Tuning a nanobody against a JAB domain-containing protein

The surface this nanobody covers is made of helical stretches and their neighbouring loops, with aromatic and aliphatic side chains lying among polar and charged ones. It belongs to a JAB domain-containing protein from Alphaproteobacteria, possibly shown here as just one domain. All structures and effects below come from computation, and none was measured in the lab.

Target sequence: MQPLIDLYLEGHTVERCGFIFRDGSIVEIDNVHSEPERGFRMDPKQILEHVDNPDLVGTWHTHPGGDPNLSQEDYAGFLSWPHLEHHIVGELRGTPTVESFVIDNGLVLKK

Starting nanobody: QVQLQESGGGLVQAGGSLRLSCAASGRTLYVFIMGWFRQAPGKEREFVAAINTRSGYTYDADSVKGRFAISRDNAKNTVYLQMNSLKPEDTAVYYCAAGEGFPFGSTSDKDNYWGQGTQVTVSS

Here is the predicted structure of the unmutated complex.
């Protein structure tokens, strides 16, 4: 997940988000949330460009200056796309860290 | 830009079944998630079930698992909630919701398009 760490280290104050593919490549999707420092909402036009790609395997988003743990909003969002792996980039004890999550029978599990 | 119309609510005895329908119209190209929430008197709106319109994956709240099933008509922007083994505690107004992206919003009115609701009453 080094590409996500590298992206996080660019030092933004807003949440960033996107997709990850089977080959490990990432695509950034515009965050169109009305309060992008506090949450994210992927641009639906850009979702449509990727959502049917059979190599799409996951999502990612950042918690600028925060830990990579699930918020209530993240939990709800991950349940809406239970077939994907979900990745949060944040800081644990000041170290950029990626946490990964899967959905199993309505439960969000750390991978 | 998206309008949702629920139907199929009513009065039913405990142990009975109902099927709710929700038809979506308007700008539906970007509707990736459709689902159902419910609100009983004096309680907060709660999630019931949803379906991803692209993958067909479904998920349910624990309180209805095994009793309710969400499905979608592939030829139309219509989802159904089949409600079996109904209990008095399932009594609520059921709202259809549609989401255009990730994440599919929680109970916030700003995150989703909402129908006007259909009453389900389960008598003991």
């Amino acid at each position: 997940m080094q590409p996500l760490i590298d992206l996080y280290l660019e030092g933004h104050t807003v949440e960033r988000c996107g997709f990850i593919f089977r080959d490990g490549s990432i695509v950034e999707i515009d965050n169109v949330h009305s309060e992008p420092e506090r949450g994210f909402r992927m641009d639906p036009k850009q979702i449509l460009e990727h959502v049917d790609n059979p190599d799409l395997v996951g999502t990612w988003h950042t918690h600028p200056g925060g830990d990579p743990n699930l918020s209530q909003e993240d939990y709800a969002g991950f349940l809406s796309w239970p077939h994907l792996e979900h990745h949060i980039v944040g800081e644990l004890r000041g170290t950029p860290t990626v946490e990964s999550f899967v959905i199993d029978n309505g439960l969000v599990l750390k991978k | 830009q998206v309008q949702l119309q629920e139907s199929g609510g009513g009065l039913v005895q405990a142990g009975g079944s109902l099927r709710l329908s929700c038809a979506a119209s308007g700008r539906t190209l970007y509707v990736f998630i459709m689902g159902w929430f419910r609100q009983a008197p004096g309680k907060e709106r709660e999630f019931v079930a949803a379906i991803n319109t692209r993958s067909g994956y479904t998920y349910d709240a624990d309180s209805v698992k095994g009793r309710f099933a969400i499905s979608r008509d592939n030829a139309k922007n219509t989802v159904y909630l089949q409600m079996n083994s109904l209990k008095p505690e399932d009594t609520a107004v059921y709202y259809c919701a549609a989401g255009e992206g990730f994440p599919f919003g929680s109970t916030s009115d700003k995150d989703n398009y909402w129908g006007q609701g259909t009453q389900v009453t389960v008598s003991s």

Numbering runs sequentially along each chain and follows no antibody scheme. Mutations are always in the nanobody, and each variant is compared with the template, meaning the best design so far.

1. Tyr30Lys+Phe102Ser. Tyr30 in CDR1 rests on the target's helical Pro44, Lys45 and Leu48, while Phe102 in CDR3 sits among target residues including Phe40, Met42, Phe78 and Trp81. Predicted affinity decreases sharply, and the nanobody cannot be placed reliably. Losing both aromatic rings probably removes much of the hydrophobic contact, though their shares cannot be separated.

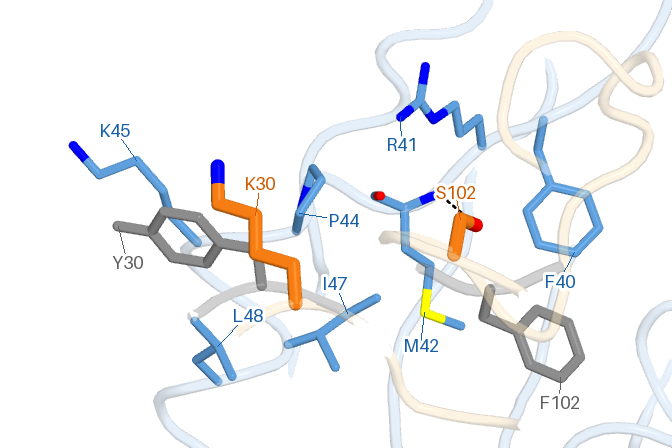
Tyr30Lys+Phe102Ser near target Phe40, Met42, Pro44 and Leu48, with old side chains gray, new ones orange and target residues blue. Here and below, any dashes link polar atoms that lie close in one sampled model; the description keeps to bonds found in a majority of the models.

2. Ser55Gly+Pro103Arg. Ser55 in CDR2 only grazes target His83, and Pro103 in CDR3 lies against target Phe40 and Gly77. This variant comes out far behind in the prediction, with no dependable binding geometry. A long, positive arginine may fit poorly so near target Arg41, but the glycine could also contribute.

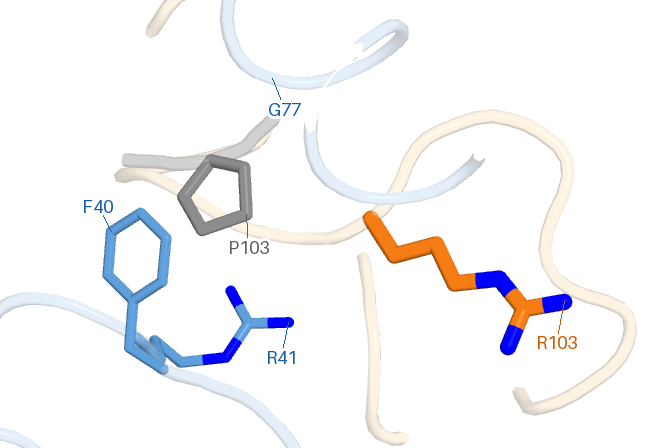
Pro103Arg, overlaid on the template's pose, with target Phe40, Arg41 and Gly77.

3. Tyr59Phe. Tyr59 in CDR2 leans on target Leu79. Predicted affinity is essentially unchanged. Phenylalanine keeps that contact and also reaches target Ser80, so the hydroxyl seems dispensable. The starting design remains the template.

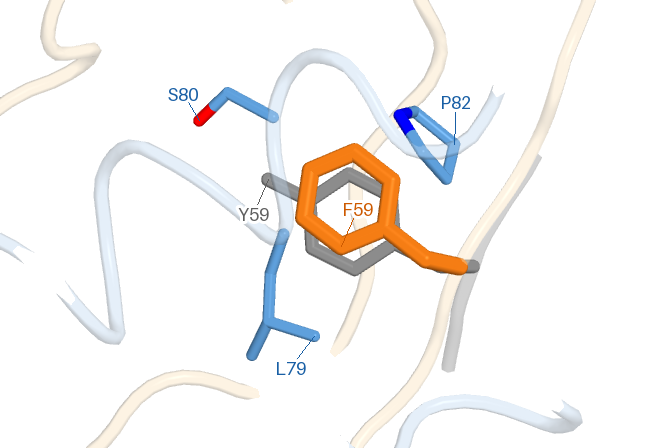
Tyr59Phe beside target Leu79, Ser80 and Pro82.

4. Tyr57Ser. Tyr57 in CDR2 covers the target's loop residues Pro82 and His83. The prediction puts this variant level with the template, which stays. Serine still touches Pro82 but loses His83, suggesting that the ring adds little in this background.

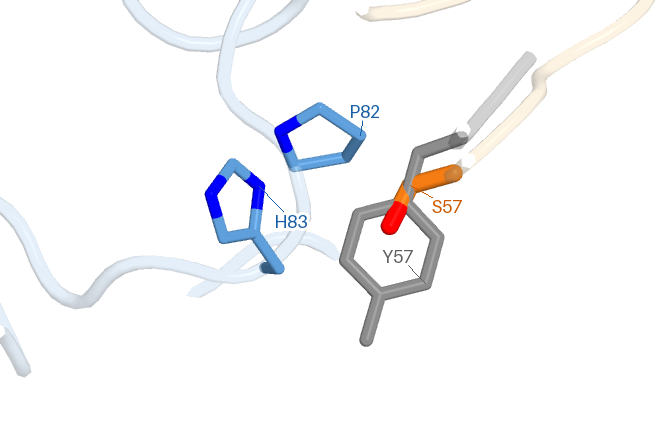
Tyr57Ser beside target Pro82 and His83.

5. Tyr30Asn. This time the tyrosine over target Pro44, Lys45 and Leu48 changes alone. Predicted affinity is much lower, and the placement of the nanobody becomes uncertain. A short polar amide presumably cannot cover the nonpolar face of that helix as a ring does.

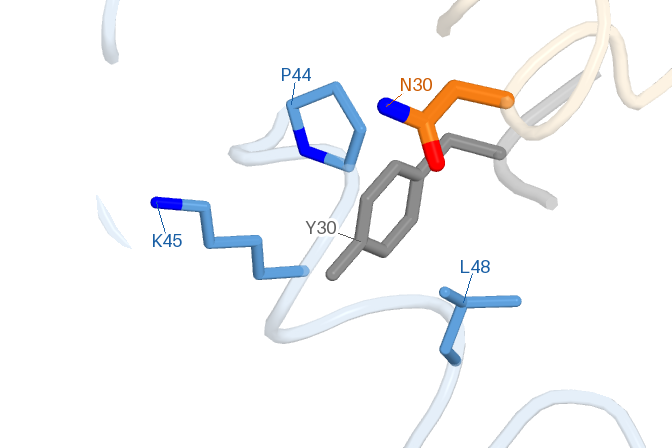
Tyr30Asn with target Pro44, Lys45 and Leu48.

6. Phe32Arg+Tyr59His. Phe32 in CDR1 nestles among target Pro44, Ile47, Leu48 and Trp81, and Tyr59 touches target Leu79. Predicted affinity decreases steeply, leaving no trustworthy model of the complex. Putting a charge into that hydrophobic cluster is the likelier cause, although the histidine is not tested separately.

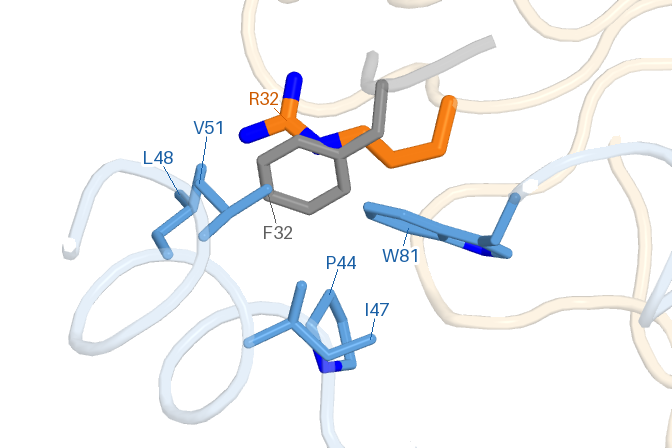
Phe32Arg among target Pro44, Ile47, Leu48 and Trp81.

7. Ile33Gln+Tyr59Trp. Ile33 in CDR1 touches target Ser80 and Trp81, while Tyr59 meets target Leu79. Predicted affinity increases, and this becomes the template. Gln33 keeps only Ser80, but Trp59 spreads across Leu79, Ser80 and Pro82, and the nanobody's Phe104 gains a backbone hydrogen bond to Ser80. The broader ring and a polar neighbour for the serine could both help.

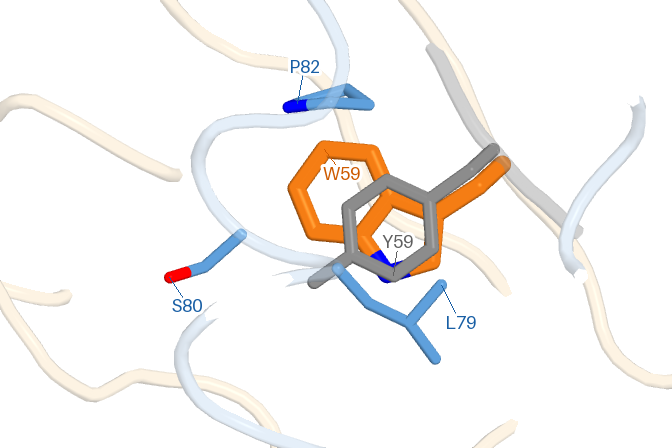
Tyr59Trp with target Leu79, Ser80 and Pro82.

8. Pro103Ile+Phe104Val. In the new template, Pro103 touches target Arg41 and makes a backbone hydrogen bond to it, and Phe104 does the same with target Ser80. The pair comes out behind in the prediction. Ile103 merely brushes target Phe40, Glu73 and Gly77, and Val104 hardly reaches Ser80. Both hydrogen bonds vanish, perhaps because the branched side chains reshape the loop.

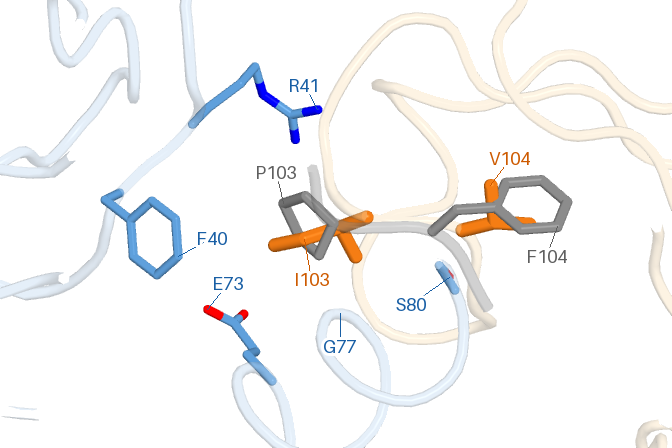
Pro103Ile+Phe104Val near target Phe40, Arg41, Glu73, Gly77 and Ser80.

9. Gln33Glu+Pro103Leu. Gln33 rests against target Ser80, and Pro103 against target Arg41. Predicted affinity is lower. Glu33 adds a hydrogen bond to Ser80, but Leu103 only skims target Phe40, and the backbone bonds from nanobody positions 103 and 104 disappear. Bulk at 103 may again be unsettling CDR3, though the new charge could matter too.

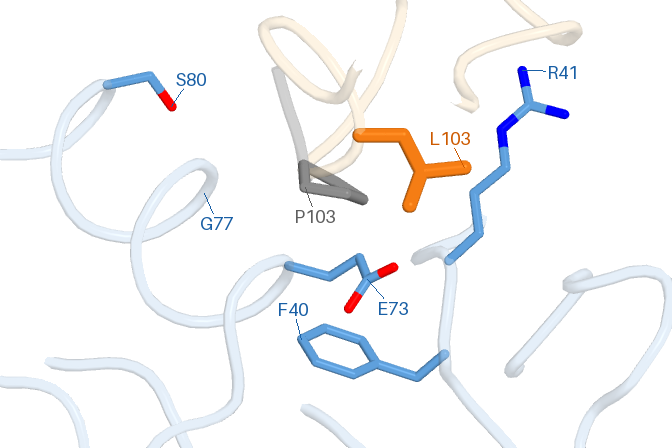
Pro103Leu near target Phe40, Arg41 and Gly77.

10. Gln33Glu+Trp59Tyr. Gln33 touches target Ser80, and Trp59 spans target Leu79, Ser80 and Pro82. Here predicted affinity decreases. Glu33 again hydrogen bonds to Ser80, while Tyr59 retains only Leu79 and the nanobody's Phe104 loses its bond to Ser80. Either the narrower ring or a partly buried carboxylate could be responsible.

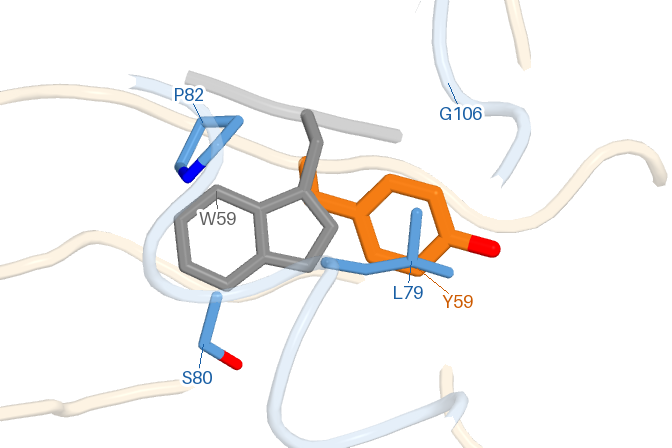
Trp59Tyr with target Leu79, Ser80 and Pro82.

11. Leu29Glu+Asp111Tyr. Leu29 in CDR1 touches target Leu48, and Asp111 in CDR3 forms a salt bridge with target Arg41. Predicted affinity hardly moves, so the template stays. Glu29 still reaches Leu48, whereas Tyr111 finds no lasting partner. A new backbone hydrogen bond from the nanobody's Glu100 to Arg41 may help offset the lost bridge.

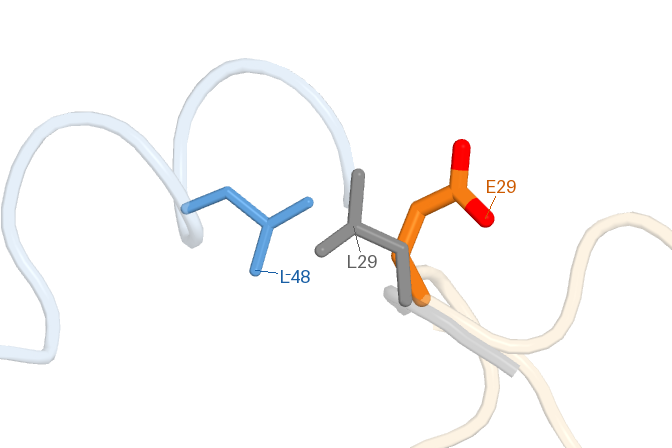
Leu29Glu beside target Leu48.

12. Trp59Ile+Phe102Met. Trp59 covers target Leu79, Ser80 and Pro82, and Phe102 fills the pocket lined by target Phe40, Met42, Gly77, Phe78 and Trp81. The variant falls behind in the prediction. Ile59 loses Pro82. Met102 preserves the backbone hydrogen bond to Met42, but its side chain meets only target Thr59 and Trp81. A flexible chain probably fills this pocket less well than a flat ring.

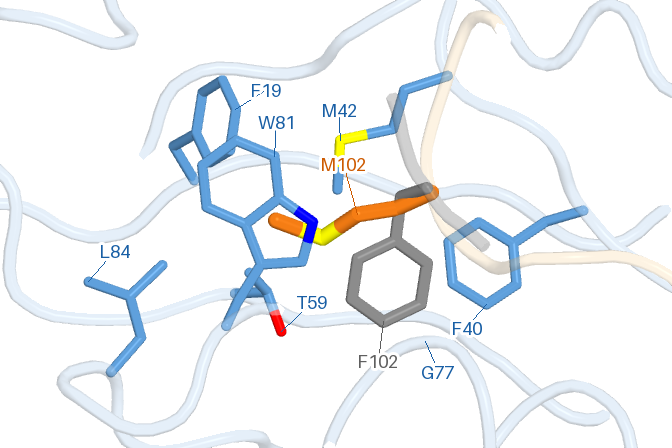
Phe102Met among target Phe40, Met42, Thr59, Gly77 and Trp81.

13. Trp59Tyr+Phe102Leu. The same two aromatics change, one from the target's Leu79 patch and one from the pocket. Predicted affinity is again lower. Tyr59 touches target Ala76 and Leu79, and Leu102 keeps Met42, Gly77 and Trp81 while losing Phe40 and Phe78. Hydrophobicity alone seems insufficient at 102, although both of these pocket variants also give up Trp59.

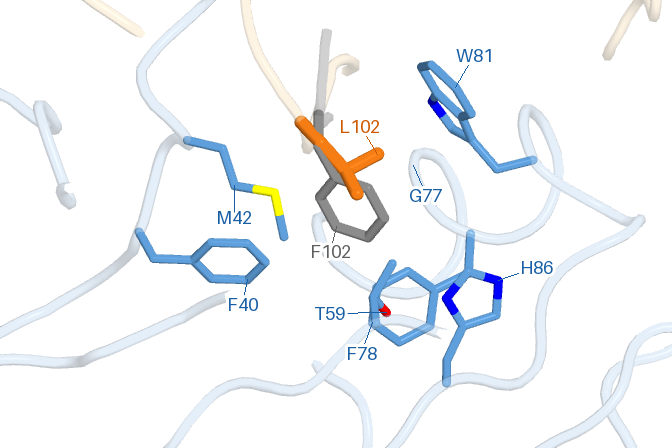
Phe102Leu among target Phe40, Met42, Gly77, Phe78 and Trp81.

14. Asn52Leu. Asn52 in CDR2 hydrogen bonds to the backbone of target Ser80 and touches target Trp81. Predicted affinity decreases, and the model settles on no reliable arrangement. Leucine is similar in size but its side chain cannot hydrogen bond, so it probably leaves that backbone group without a partner.

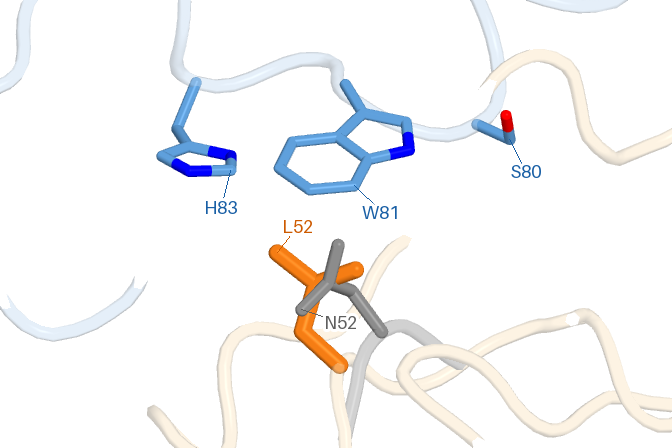
Asn52Leu near target Ser80, Trp81 and His83.

15. Arg54His+Ser55Phe. Arg54 in CDR2 touches target Val51 and forms a salt bridge with target Asp52, while Ser55 meets target His83. This pair comes out ahead in the prediction and becomes the template. His54 keeps Val51 and hydrogen bonds to Asp52, and Phe55 bridges Val51 and His83. Elsewhere, the nanobody's Asp111 gains a hydrogen bond to target Ser34, while its Trp59 slips off Pro82. The added nonpolar coverage plausibly outweighs the lost salt bridge, but neither mutation is tested alone.

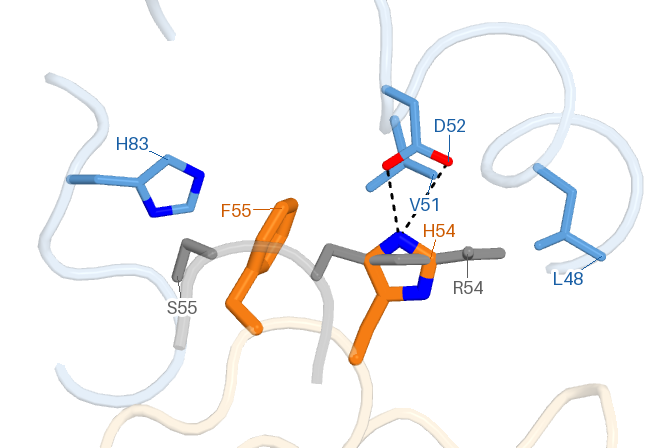
Arg54His+Ser55Phe with target Leu48, Val51, Asp52 and His83.

16. Pro103Gly. Pro103 now lies against target Phe40 and Gly77, with a backbone hydrogen bond to target Arg41. Predicted affinity is higher, and the glycine is carried forward. Gly103 itself makes only faint contact, but the nanobody's Phe102 switches its backbone hydrogen bond from target Met42 to Trp81, its Gln33 bonds to Ser80, and its Phe55 reaches Trp81. A small, flexible residue probably lets the neighbours settle, which fits the setbacks seen with larger side chains here.

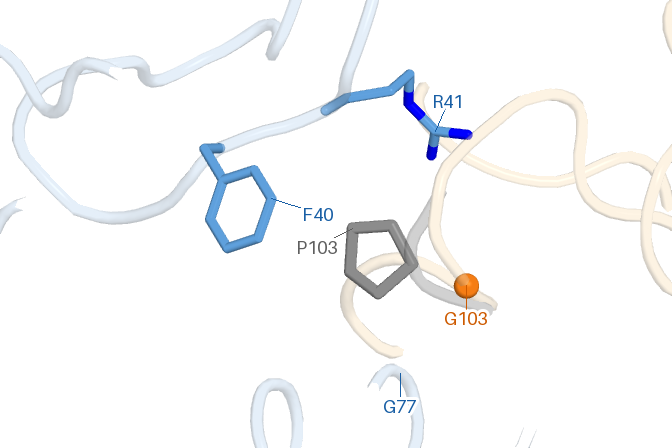
Pro103Gly near target Phe40, Arg41 and Gly77.

17. Gly105Leu+Asp111Thr. Gly105 in CDR3 grazes target Arg41 and Glu73, while Asp111 has its salt bridge with Arg41 and hydrogen bond to Ser34. There is a large decrease in predicted affinity. Leu105 makes no stable contact, Thr111 offers just a hydrogen bond to Arg41, and the nanobody's Phe102 returns its backbone bond to Met42. Since variant 11 tolerates losing Asp111, a loop distorted by leucine is a reasonable suspect, though that template was different.

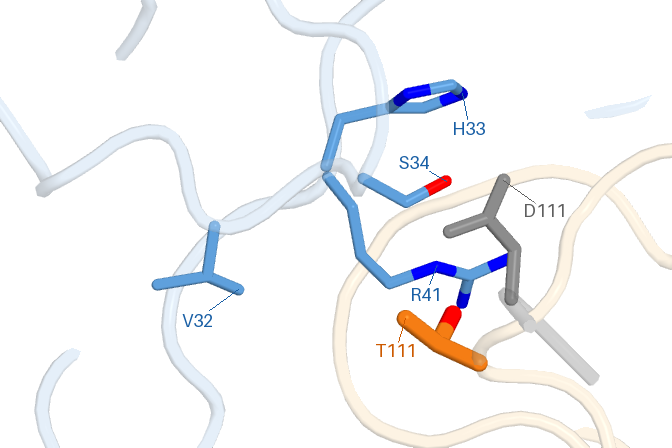
Asp111Thr near target His33, Ser34 and Arg41.

18. His54Arg+Trp59Tyr. His54 touches target Val51 and hydrogen bonds to target Asp52, and Trp59 covers target Leu79 and Ser80. With both starting residues restored, predicted affinity is lower. Arg54 regains its salt bridge, but Tyr59 reaches only Leu79. The bridge apparently does not make up for whatever the histidine and tryptophan provide.

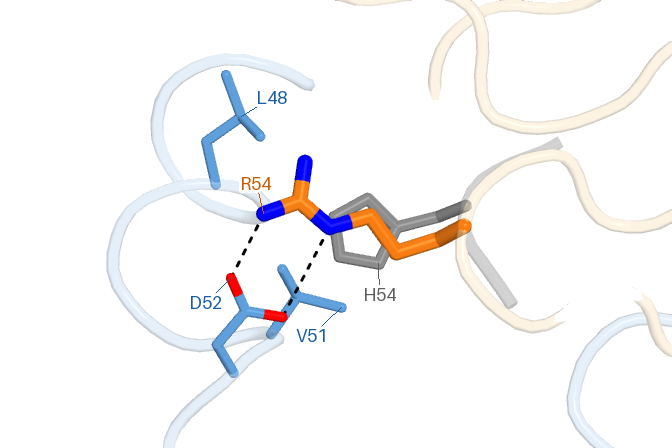
His54Arg with target Leu48, Val51 and Asp52.

19. Tyr57Met. Tyr57 still lies over target Pro82 and His83. The prediction places this variant behind. Methionine keeps both contacts, but the nanobody's Gln33 loses its hydrogen bond to Ser80. Serine was tolerated here in an earlier template, so the effect may depend on background, and the local contacts do not explain it.

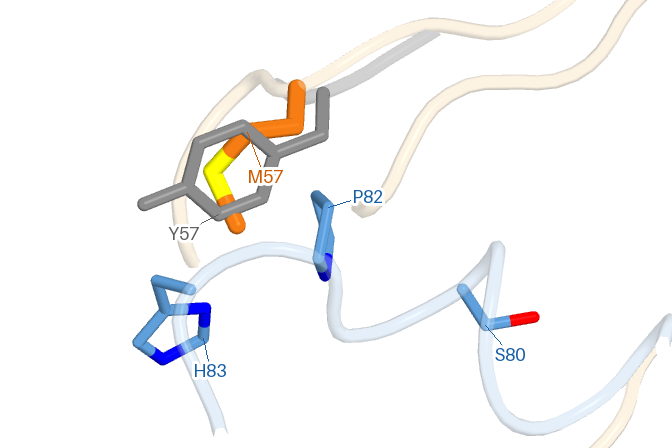
Tyr57Met beside target Ser80, Pro82 and His83.

The best design overall is variant 16, carrying Ile33Gln+Arg54His+Ser55Phe+Tyr59Trp+Pro103Gly. Its predicted affinity is far higher than that of the start, and its interface is modelled with confidence.

Final nanobody: QVQLQESGGGLVQAGGSLRLSCAASGRTLYVFQMGWFRQAPGKEREFVAAINTHFGYTWDADSVKGRFAISRDNAKNTVYLQMNSLKPEDTAVYYCAAGEGFGFGSTSDKDNYWGQGTQVTVSS

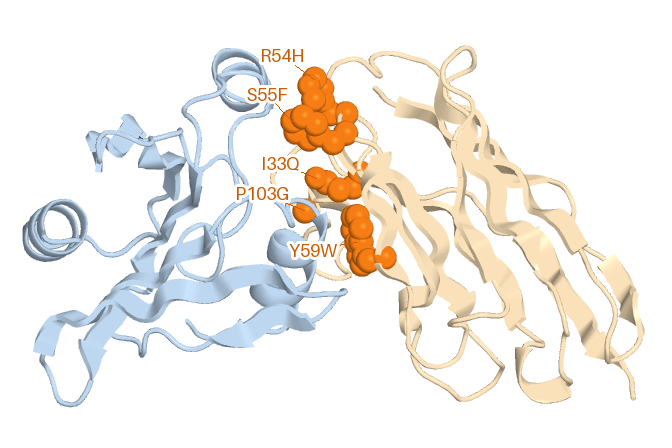
The whole final complex, with the target pale blue, the nanobody pale orange and the side chains that differ from the start as orange spheres.

The predictions favor aromatic rings on this target's hydrophobic patches: nanobody Tyr30 and Phe32 on the helix bearing Pro44 and Leu48, and Phe102 in the pocket around Phe40, Met42, Phe78 and Trp81. They also favor Phe55 between target Val51 and His83 and Trp59 over Leu79 and Ser80, although each arrives with a second mutation. Tyr57 is worth keeping in the final background.

The favored polar contacts are nanobody Asn52 and Gln33 to target Ser80, and His54 to target Asp52. Nanobody Asp111 pairs with target Arg41, and Lys110 with target Glu35, but salt bridges are not always needed for good predicted affinity. In CDR3, the predictions favor glycine at 103 and suggest keeping it at 105. They argue against bulk at those positions, against small, polar or aliphatic replacements for the rings at 30, 32 and 102 where these were tried, and against a nonpolar side chain at 52.